The target was an HTH arsR-type domain-containing protein from Candidatus Heimdallarchaeota archaeon LC_3, and the sequence used may represent one domain of it.

Target sequence: MDGIILTQDRVDPKKTIVLILEDFTEATTAEIIDEAANISNECKDRVPRTLIALEKEGIVQKFISKERKAIVWKLHGSVAL

Starting binder, a 115-residue nanobody (VHH): EVQLVESGGGLVQTGDSLRLSCAASGSITGILMMAWFRQAPGKQRELVARVYITGNTKYADFAKVRFTISRDTAKQTVYLQMSSLRPEDTAVYYCAVYTQYGKYWGQGTQVTVSS

Here is the predicted structure of the unmutated complex.
């Protein structure tokens, strides 16, 4: 067990984006970047490519929001809610 | 397991102030941000305020002037100072702590504002 807890200093961009999207009905890439910037600059800078990776993994999806007149992201399961 | 415990709610009159507190029962690793939410009867839970690990804050529009979120990093405690309370602020208030490993919710504290 001693070697498993290596560090808490490194913020994981994928986990961060998932946590941000848990609270949103929907969010644009820019809104996700803004939220991530409040956590760390490394996470902020990686948001666009991390969203693409999460989409390929089936964890997030993008769609057109009529209300927002914009392309937005959601967690894959949250559309069914 | 770590639990979040809210306190400071109660019955108050319009115009009163309240300070809500939320403390963890044990150590939480990897905190990224903390927040207060509220839920009035028959309504969806809504964000009140958020404080990030950087110290930055964000507020819902209804809270920007009258409410202040803060934290005590040494105690793993988050506060919500509520001023100029109105009957529409009546709700159960929940704290949440977001970590990169998951999210913790409190059980909620009732705030009731009479006219």
């Amino acid at each position: 067990m001693d070697g498993i807890i290596l560090t808490q200093d490194r913020v994981d961009p994928k986990k961060t984006i998932v946590l941000i999207l848990e609270d949103f009905t929907e969010a644009t890439t820019a809104e996700i970047i803004d939220e991530a910037a409040n956590i760390s600059n490394e996470c902020k800078d990686r948001v666009p490519r991390t969203l693409i990776a999460l989409e390929k993994e089936g964890i997030v999806q993008k769609f057109i929001s009529k209300e927002r007149k914009a392309i937005v992201w959601k967690l894959h399961g949250s559309v069914a809610l | 397991e770590v639990q979040l415990v809210e306190s400071g709610g109660g019955l108050v009159q319009t115009g009163d102030s309240l300070r809500l507190s939320c403390a963890a029962s044990g150590s939480i690793t990897g905190i990224l941000m903390m927040a207060w939410f509220r839920q009035a009867p028959g309504k969806q839970r809504e964000l009140v305020a958020r404080v990030y690990i950087t110290g930055n804050t964000k507020y819902a529009d209804f809270a920007k002037v009258r409410f202040t979120i803060s934290r005590d990093t040494a105690k793993q405690t988050v506060y919500l100072q509520m001023s100029s309370l109105r009957p529409e602020d009546t709700a159960v208030y929940y704290c949440a702590v977001y970590t990169q490993y998951g999210k913790y919710w409190g059980q909620g504290t009732q705030v009731t504002v009479s006219s």

The site comprised a target loop (Arg10 to Asp12) and helical surfaces spanning Lys15 to Asp23 and Asp34 to Ile39, where acidic and polar residues bordered the hydrophobic Val11, Leu19, Ile20 and Ile39. Both chains were numbered sequentially, without an antibody numbering scheme. All structures were modeled, and every binding outcome was a prediction drawn from those models, not a measurement.

In the starting complex, binder Arg50 and Lys103 formed salt bridges with target Asp23, and binder Lys58 paired with target Asp34 and Glu35. Each round mutated the binder and compared it with the baseline, the best design up to that point.

Round 1 introduced Gly30Leu in CDR1, and the predicted affinity was higher than that of the baseline. Neither residue made a persistent target contact, and binder Leu32 lost its contact with target Ile39, so the contacts did not explain the gain. Replacing a flexible glycine may have steadied the loop. The variant became the baseline.

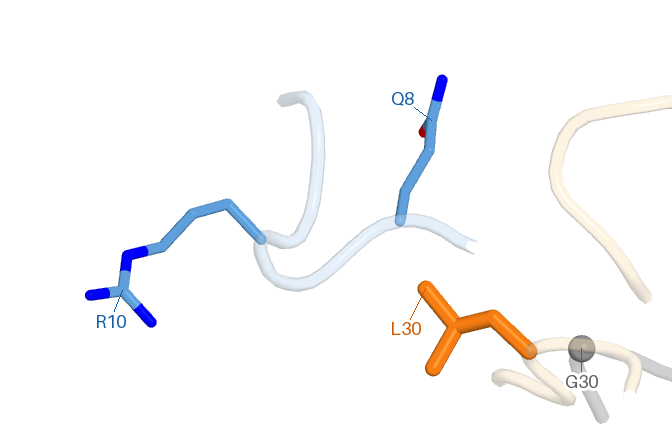
Gly30Leu near target Gln8 and Arg10, with the old side chain in gray, the new one in orange and target residues in blue. Only one of the repeated predictions is pictured each time, with dashes for its possible hydrogen bonds; a bond that most other predictions lack is treated as absent in the text.

In round 2, Tyr98Asn and Gly102Ser in CDR3 produced a loss in predicted binding. Tyr98 had lain against target Asp23 and hydrogen-bonded to it, whereas the shorter Asn98 only grazed Leu19 and Asp23. Ser102 lost the glycine's marginal contact with Leu19, while binder Tyr101 gained one with Lys15. Reduced reach at position 98 was a plausible cause, although the mutations were not separated. Neither was kept.

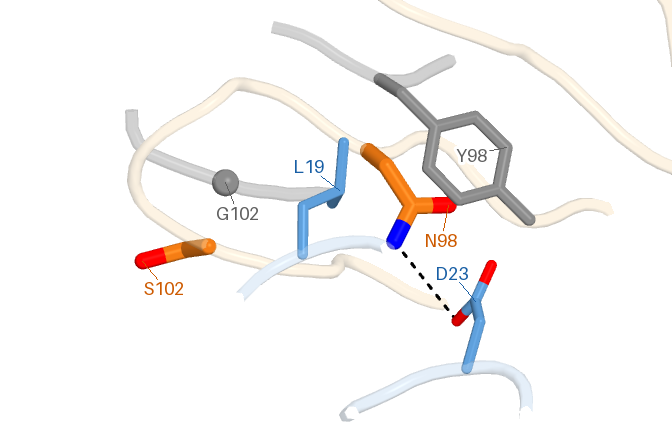
Tyr98Asn and Gly102Ser with target Leu19 and Asp23.

Round 3 tested Tyr52Leu in CDR2, and the modeled complex appeared far less stable than the baseline. Tyr52 had hydrogen-bonded to target Glu35 and rested against Asn38, but the variant could not be placed reliably on the target. Leucine lacks both the flat ring and the hydroxyl, either of which may have been needed. Tyr52 was retained.

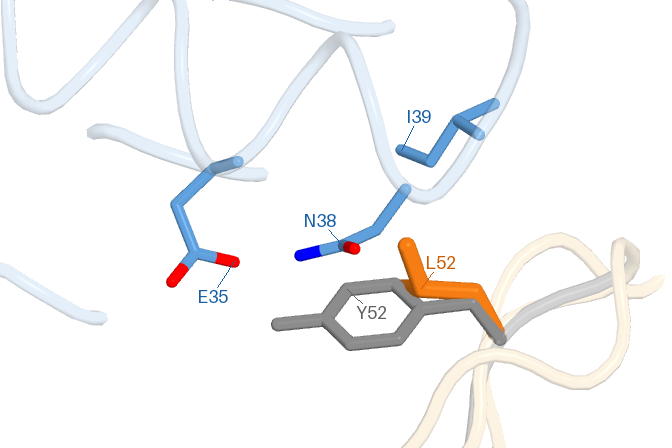
Tyr52Leu, laid onto the earlier design's pose, with target Glu35, Asn38 and Ile39.

With Ile28Leu in round 4, the binder was predicted to perform much like the baseline. This CDR1 residue had only brushed target Ile5 and Thr7, and leucine made no lasting contact. The position seemed peripheral, and the mutation was not adopted.

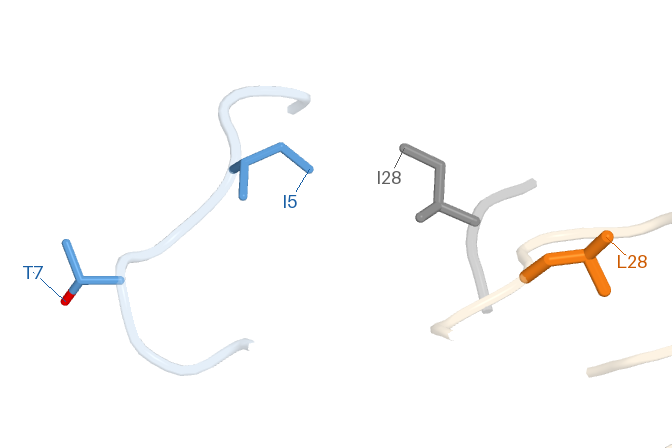
Ile28Leu with target Ile5 and Thr7.

Round 5 introduced Thr54Leu in CDR2, and the computed affinity was about the same. Like threonine, leucine lay against target Asn38 and Ile39 and hydrogen-bonded to the Asn38 backbone, doing so through its own main chain. Binder Leu32 also regained Ile39. The main interactions were thus preserved, and the baseline stood.

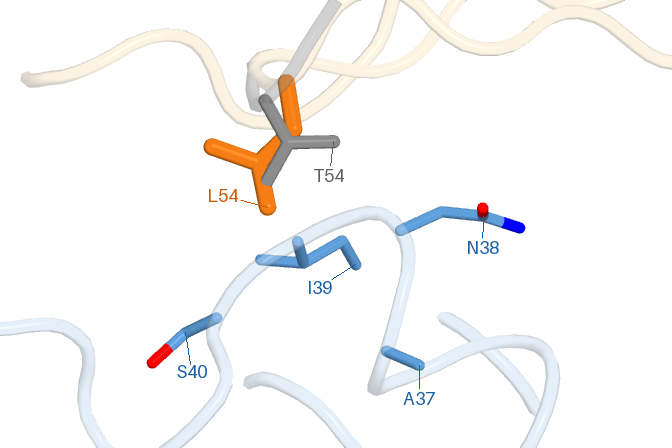
Thr54Leu with target Ala37, Asn38, Ile39 and Ser40.

In round 6, Leu32Val in CDR1 and Thr99Asp in CDR3 produced a gain in predicted binding. Leu32 had contacted target Leu19, whereas Val32 sat against Val11 and Ile39. Binder Leu30 now reached Val11 and Tyr52 reached Ile39, although Gln100 lost a hydrogen bond to the Arg10 backbone. Position 99 remained at the fringe of Leu19. The smaller valine may have let the hydrophobic surfaces settle together, but this round alone could not assign the credit. Both mutations were carried forward.

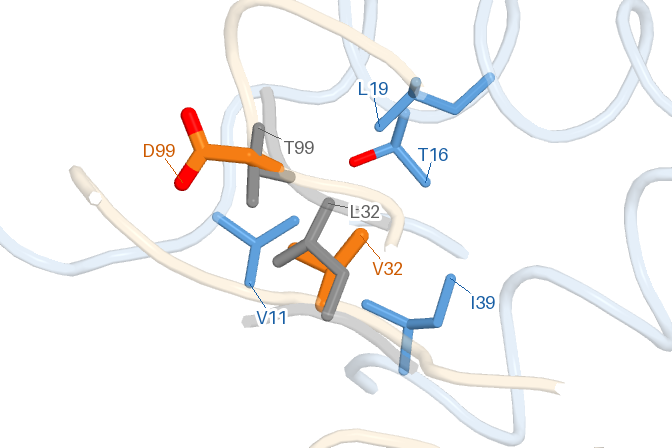
Leu32Val and Thr99Asp with target Val11, Thr16, Leu19 and Ile39.

Carrying Met33Glu in CDR1 and Tyr98Ile in round 7, the modeled complex appeared far less stable. Met33 had covered target Leu19 and Ile20, and Tyr98 had contacted Leu19 and hydrogen-bonded to Asp23. No reliable binding arrangement emerged for the variant. Either a charge on this hydrophobic patch or the loss of the tyrosine could have been responsible, and both mutations were discarded.

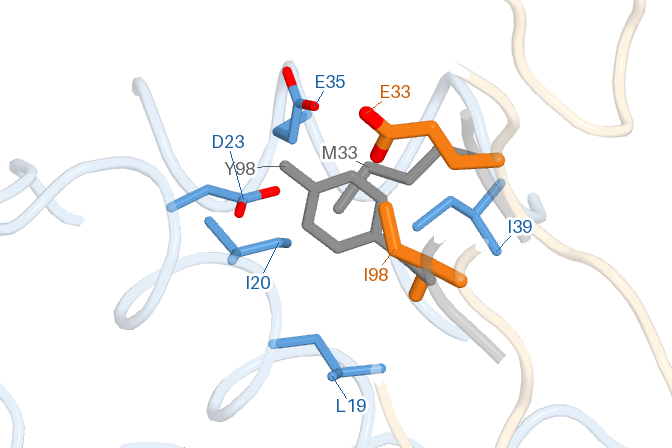
Met33Glu and Tyr98Ile with target Leu19, Ile20, Asp23, Glu35 and Ile39.

Round 8 assessed Asn56Gly in CDR2, which was predicted to underperform the baseline. Asn56 had lain against target Asn38 and hydrogen-bonded to it, while glycine made only glancing contact. Binder Val32 also lost Val11, and Gln100 lost Lys15. The pairing of the two amides probably helped seat the binder, and Asn56 was kept.

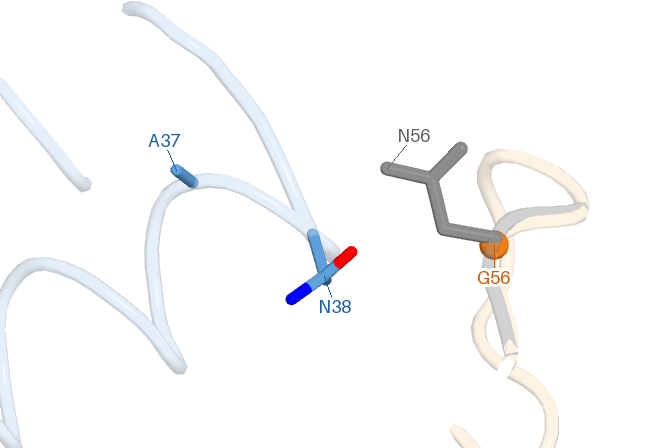
Asn56Gly with target Ala37 and Asn38.

Round 9 placed Asn56Pro at the same position, and the predicted affinity was far lower. Proline still contacted target Asn38 but made no hydrogen bond. Binder Leu30 and Val32 both lost Val11, and Gln100 lost its bond to the Asp12 backbone. Both replacements had removed the amide, and proline's rigid backbone may have added a distortion that spread across the interface. The baseline was unchanged.

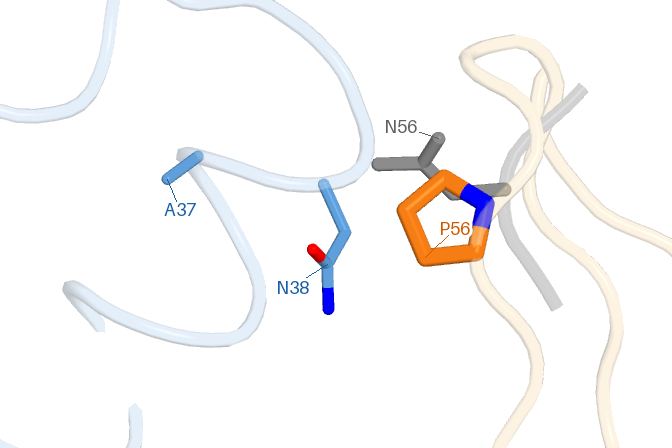
Asn56Pro with target Ala37 and Asn38.

In round 10, Leu30Ile and Gln100Ala produced a loss in predicted binding. Ile30 contacted target Asp9 in place of Val11, a poorer partner for a hydrophobic side chain. Gln100 had hydrogen-bonded to the Asp12 backbone and lain along Lys15, whereas alanine only skimmed Lys15. Either change could have contributed, and neither was kept.

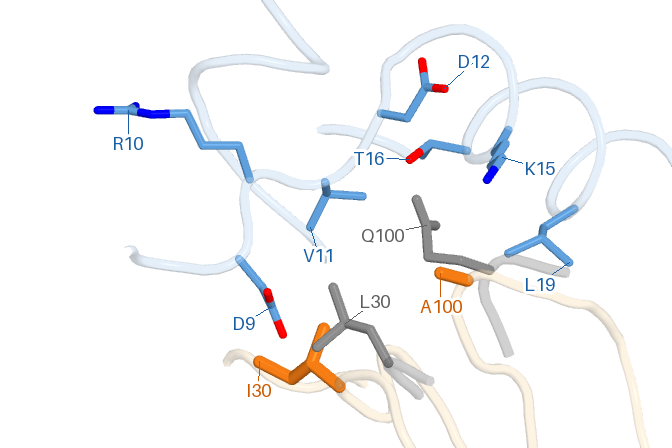
Leu30Ile and Gln100Ala with target Asp9 to Asp12, Lys15, Thr16 and Leu19.

Round 11 combined Thr54Leu with Asp99Leu, and the modeled complex appeared less stable. Leu54 again kept the contacts with target Asn38 and Ile39, including a backbone hydrogen bond, and Leu99 remained marginal to Leu19. Binder Gln100 gained a bond to the Arg10 backbone and a contact with Val11, while Val32 lost Val11. The earlier neutrality of Thr54Leu cast suspicion on Asp99Leu, but the baseline had since changed, leaving the cause uncertain. The pair was dropped.

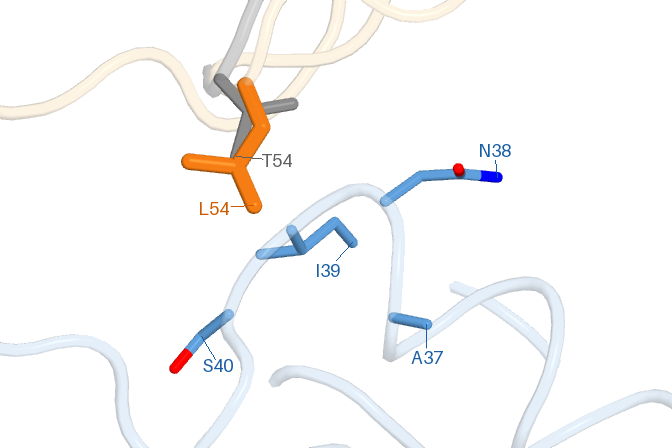
Thr54Leu with target Ala37, Asn38, Ile39 and Ser40.

Round 12 assessed Thr54Ile, which was predicted to underperform the baseline. Isoleucine still touched target Asn38 but lost the backbone hydrogen bond and Ile39. Binder Tyr52 also lost Ile39 and Val32 lost Val11, although Gln100 gained the Arg10 backbone and Val11. Since leucine had once been tolerated, the bulkier β-branched shape seemed a likelier problem than hydrophobicity itself. Thr54 was retained.

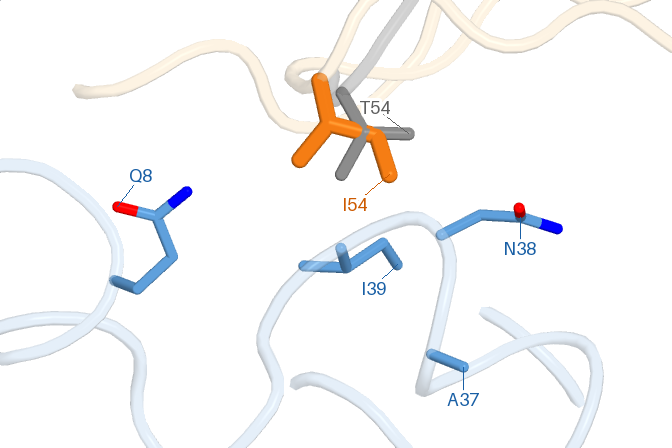
Thr54Ile with target Gln8, Ala37, Asn38 and Ile39.

Round 13 made the reversion Val32Leu, and the computed affinity was lower. Leucine kept target Val11 but not Ile39, while binder Leu30 lost Val11, Tyr52 lost Ile39 and Tyr98 lost Leu19. This isolated a benefit of valine, whose compactness probably allowed its neighbors to approach the target. Val32 stayed in the baseline.

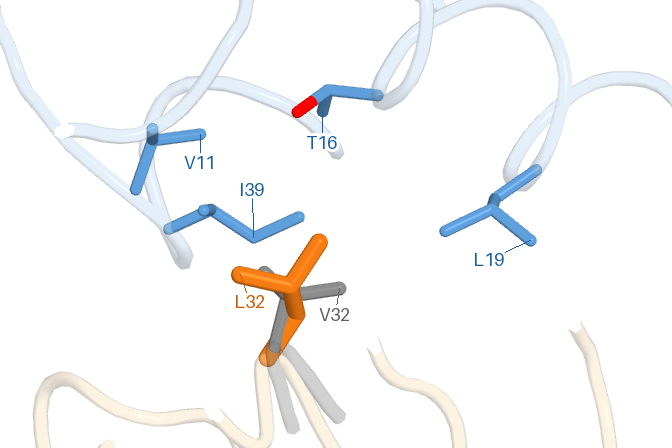
Val32Leu with target Val11, Thr16, Leu19 and Ile39.

In round 14, Leu30Arg produced a loss in predicted binding. Arginine left target Val11 for Asp9, forming a salt bridge and a hydrogen bond to its backbone. Binder Val32 also lost Val11, and Gln100 lost Lys15. The new polar interactions apparently did not repay the lost packing, and Leu30 was kept.

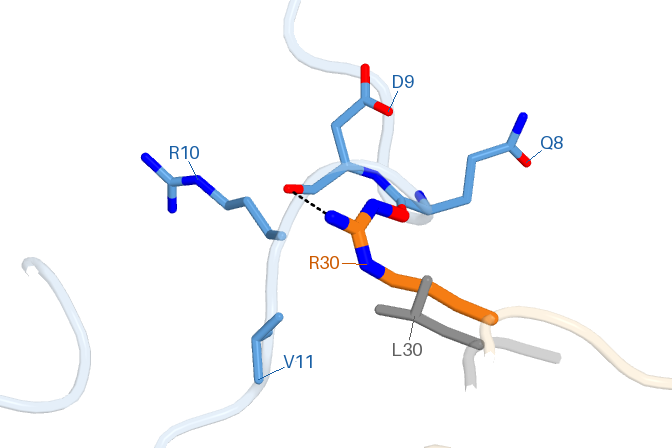
Leu30Arg with target Gln8, Asp9, Arg10 and Val11.

Carrying Tyr52His and Asp99Gln in round 15, the modeled complex appeared far less stable. Tyr52 had hydrogen-bonded to target Glu35 and covered Asn38 and Ile39, whereas Asp99 had scarcely met Leu19. The variant gave no trustworthy placement. Histidine's shorter reach was the likelier cause given round 3, although it was not tested alone. Neither mutation was adopted.

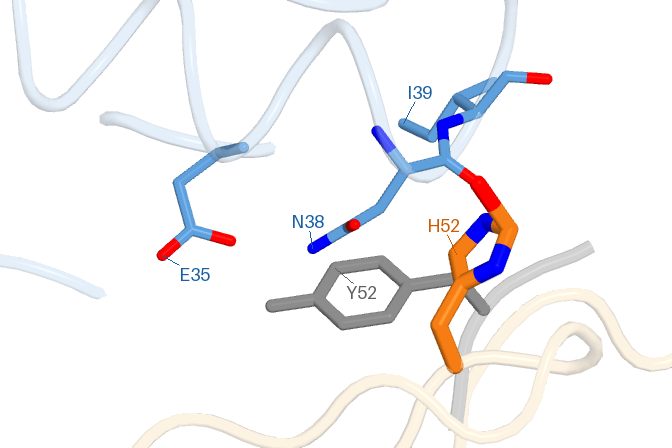
Tyr52His with target Glu35, Asn38 and Ile39.

Round 16 assessed Met33Tyr with Tyr52Asn, and the binder was predicted to fall far short of the baseline. Its position on the target could not be established. A rigid ring may have fitted target Leu19 and Ile20 less well than flexible methionine, and asparagine was probably too small to span Glu35, Asn38 and Ile39. The two effects could not be separated, and the baseline stood.

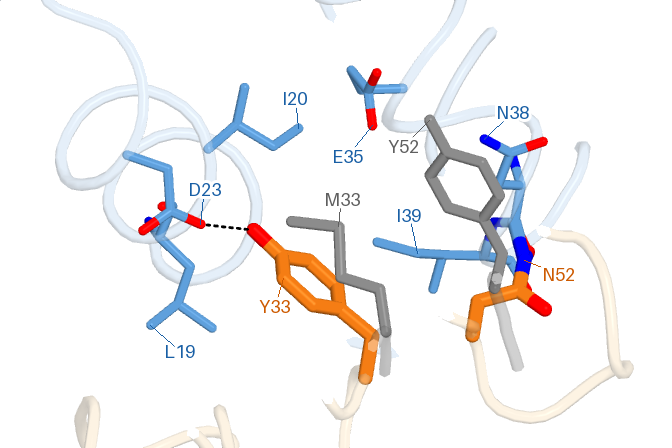
Met33Tyr and Tyr52Asn with target Leu19, Ile20, Asp23, Glu35, Asn38 and Ile39.

Round 17 introduced Lys103Arg in CDR3, and the predicted affinity was lower. The salt bridge with target Asp23 persisted, but binder Gln100 lost its contact with Lys15. The larger guanidinium group may have shifted the loop, although the contacts gave only a partial explanation. Lys103 was retained.

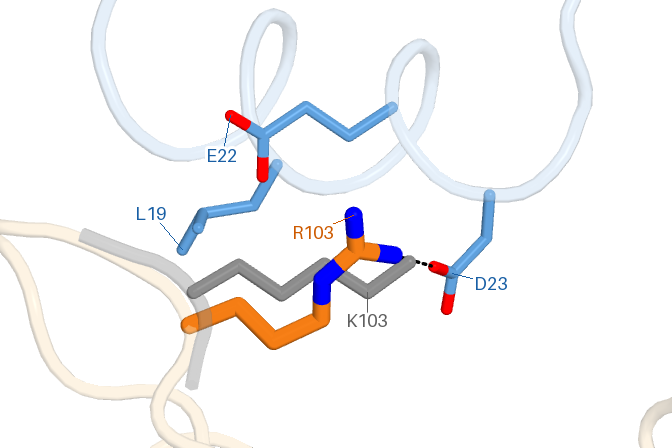
Lys103Arg with target Leu19, Glu22 and Asp23.

In round 18, Tyr101Gly in CDR3 produced a gain in predicted binding. Tyr101 had rested against target Lys15, and glycine made no persistent contact, but neighboring Gln100 gained a hydrogen bond to target Thr16. Removing the ring may have given the loop room or flexibility to position that glutamine better. The mutation was carried forward.

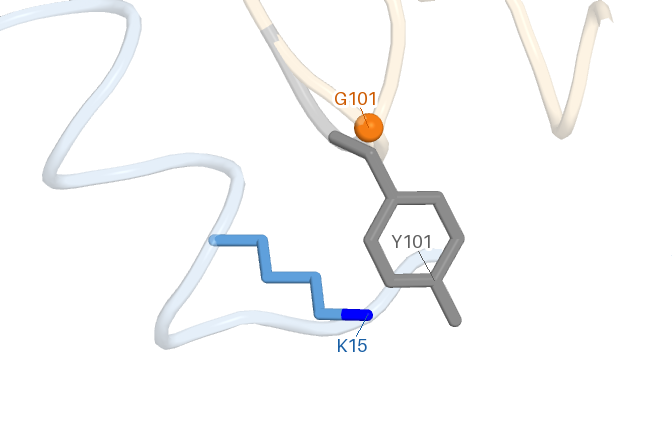
Tyr101Gly with target Lys15.

The best design overall carried Gly30Leu, Leu32Val, Thr99Asp and Tyr101Gly. It was predicted to bind far better than the starting nanobody, and its interface was modeled with confidence.

Final sequence: EVQLVESGGGLVQTGDSLRLSCAASGSITLIVMMAWFRQAPGKQRELVARVYITGNTKYADFAKVRFTISRDTAKQTVYLQMSSLRPEDTAVYYCAVYDQGGKYWGQGTQVTVSS

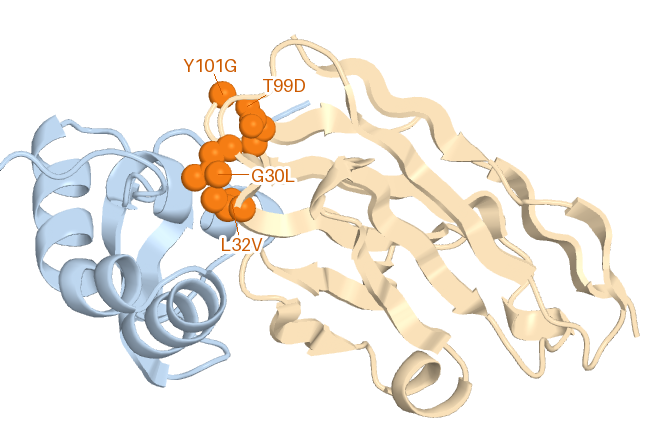
The final complex, with the target in pale blue, the binder in pale orange and side chains that differ from the start as orange spheres.

Taken together, the predictions favored a closely fitted hydrophobic center surrounded by specific polar contacts. In CDR1, they favored leucine at position 30 against target Val11 and a compact valine at 32 against Val11 and Ile39. Met33 covered Leu19 and Ile20, although it was replaced only alongside other mutations.

In CDR2, Tyr52 appeared central, bonding to target Glu35 and covering Asn38 and Ile39, and every variant lacking it had a large predicted loss. Target Asn38 was best served by an amide at position 56 and a backbone hydrogen bond from 54, where nothing tested surpassed threonine. Binder Arg50 and Lys58 paired with the target's acidic residues and Ile53 contacted Ile39, but these were never varied.

In CDR3, the favored arrangement placed Tyr98 and Lys103 on target Asp23 and Gln100 along Asp12, Lys15 and Thr16, with glycine beside it at 101. The predictions disfavored leucine at 32, isoleucine at 54, glycine and especially proline at 56, and arginine at 30 or 103, even though the arginines formed salt bridges.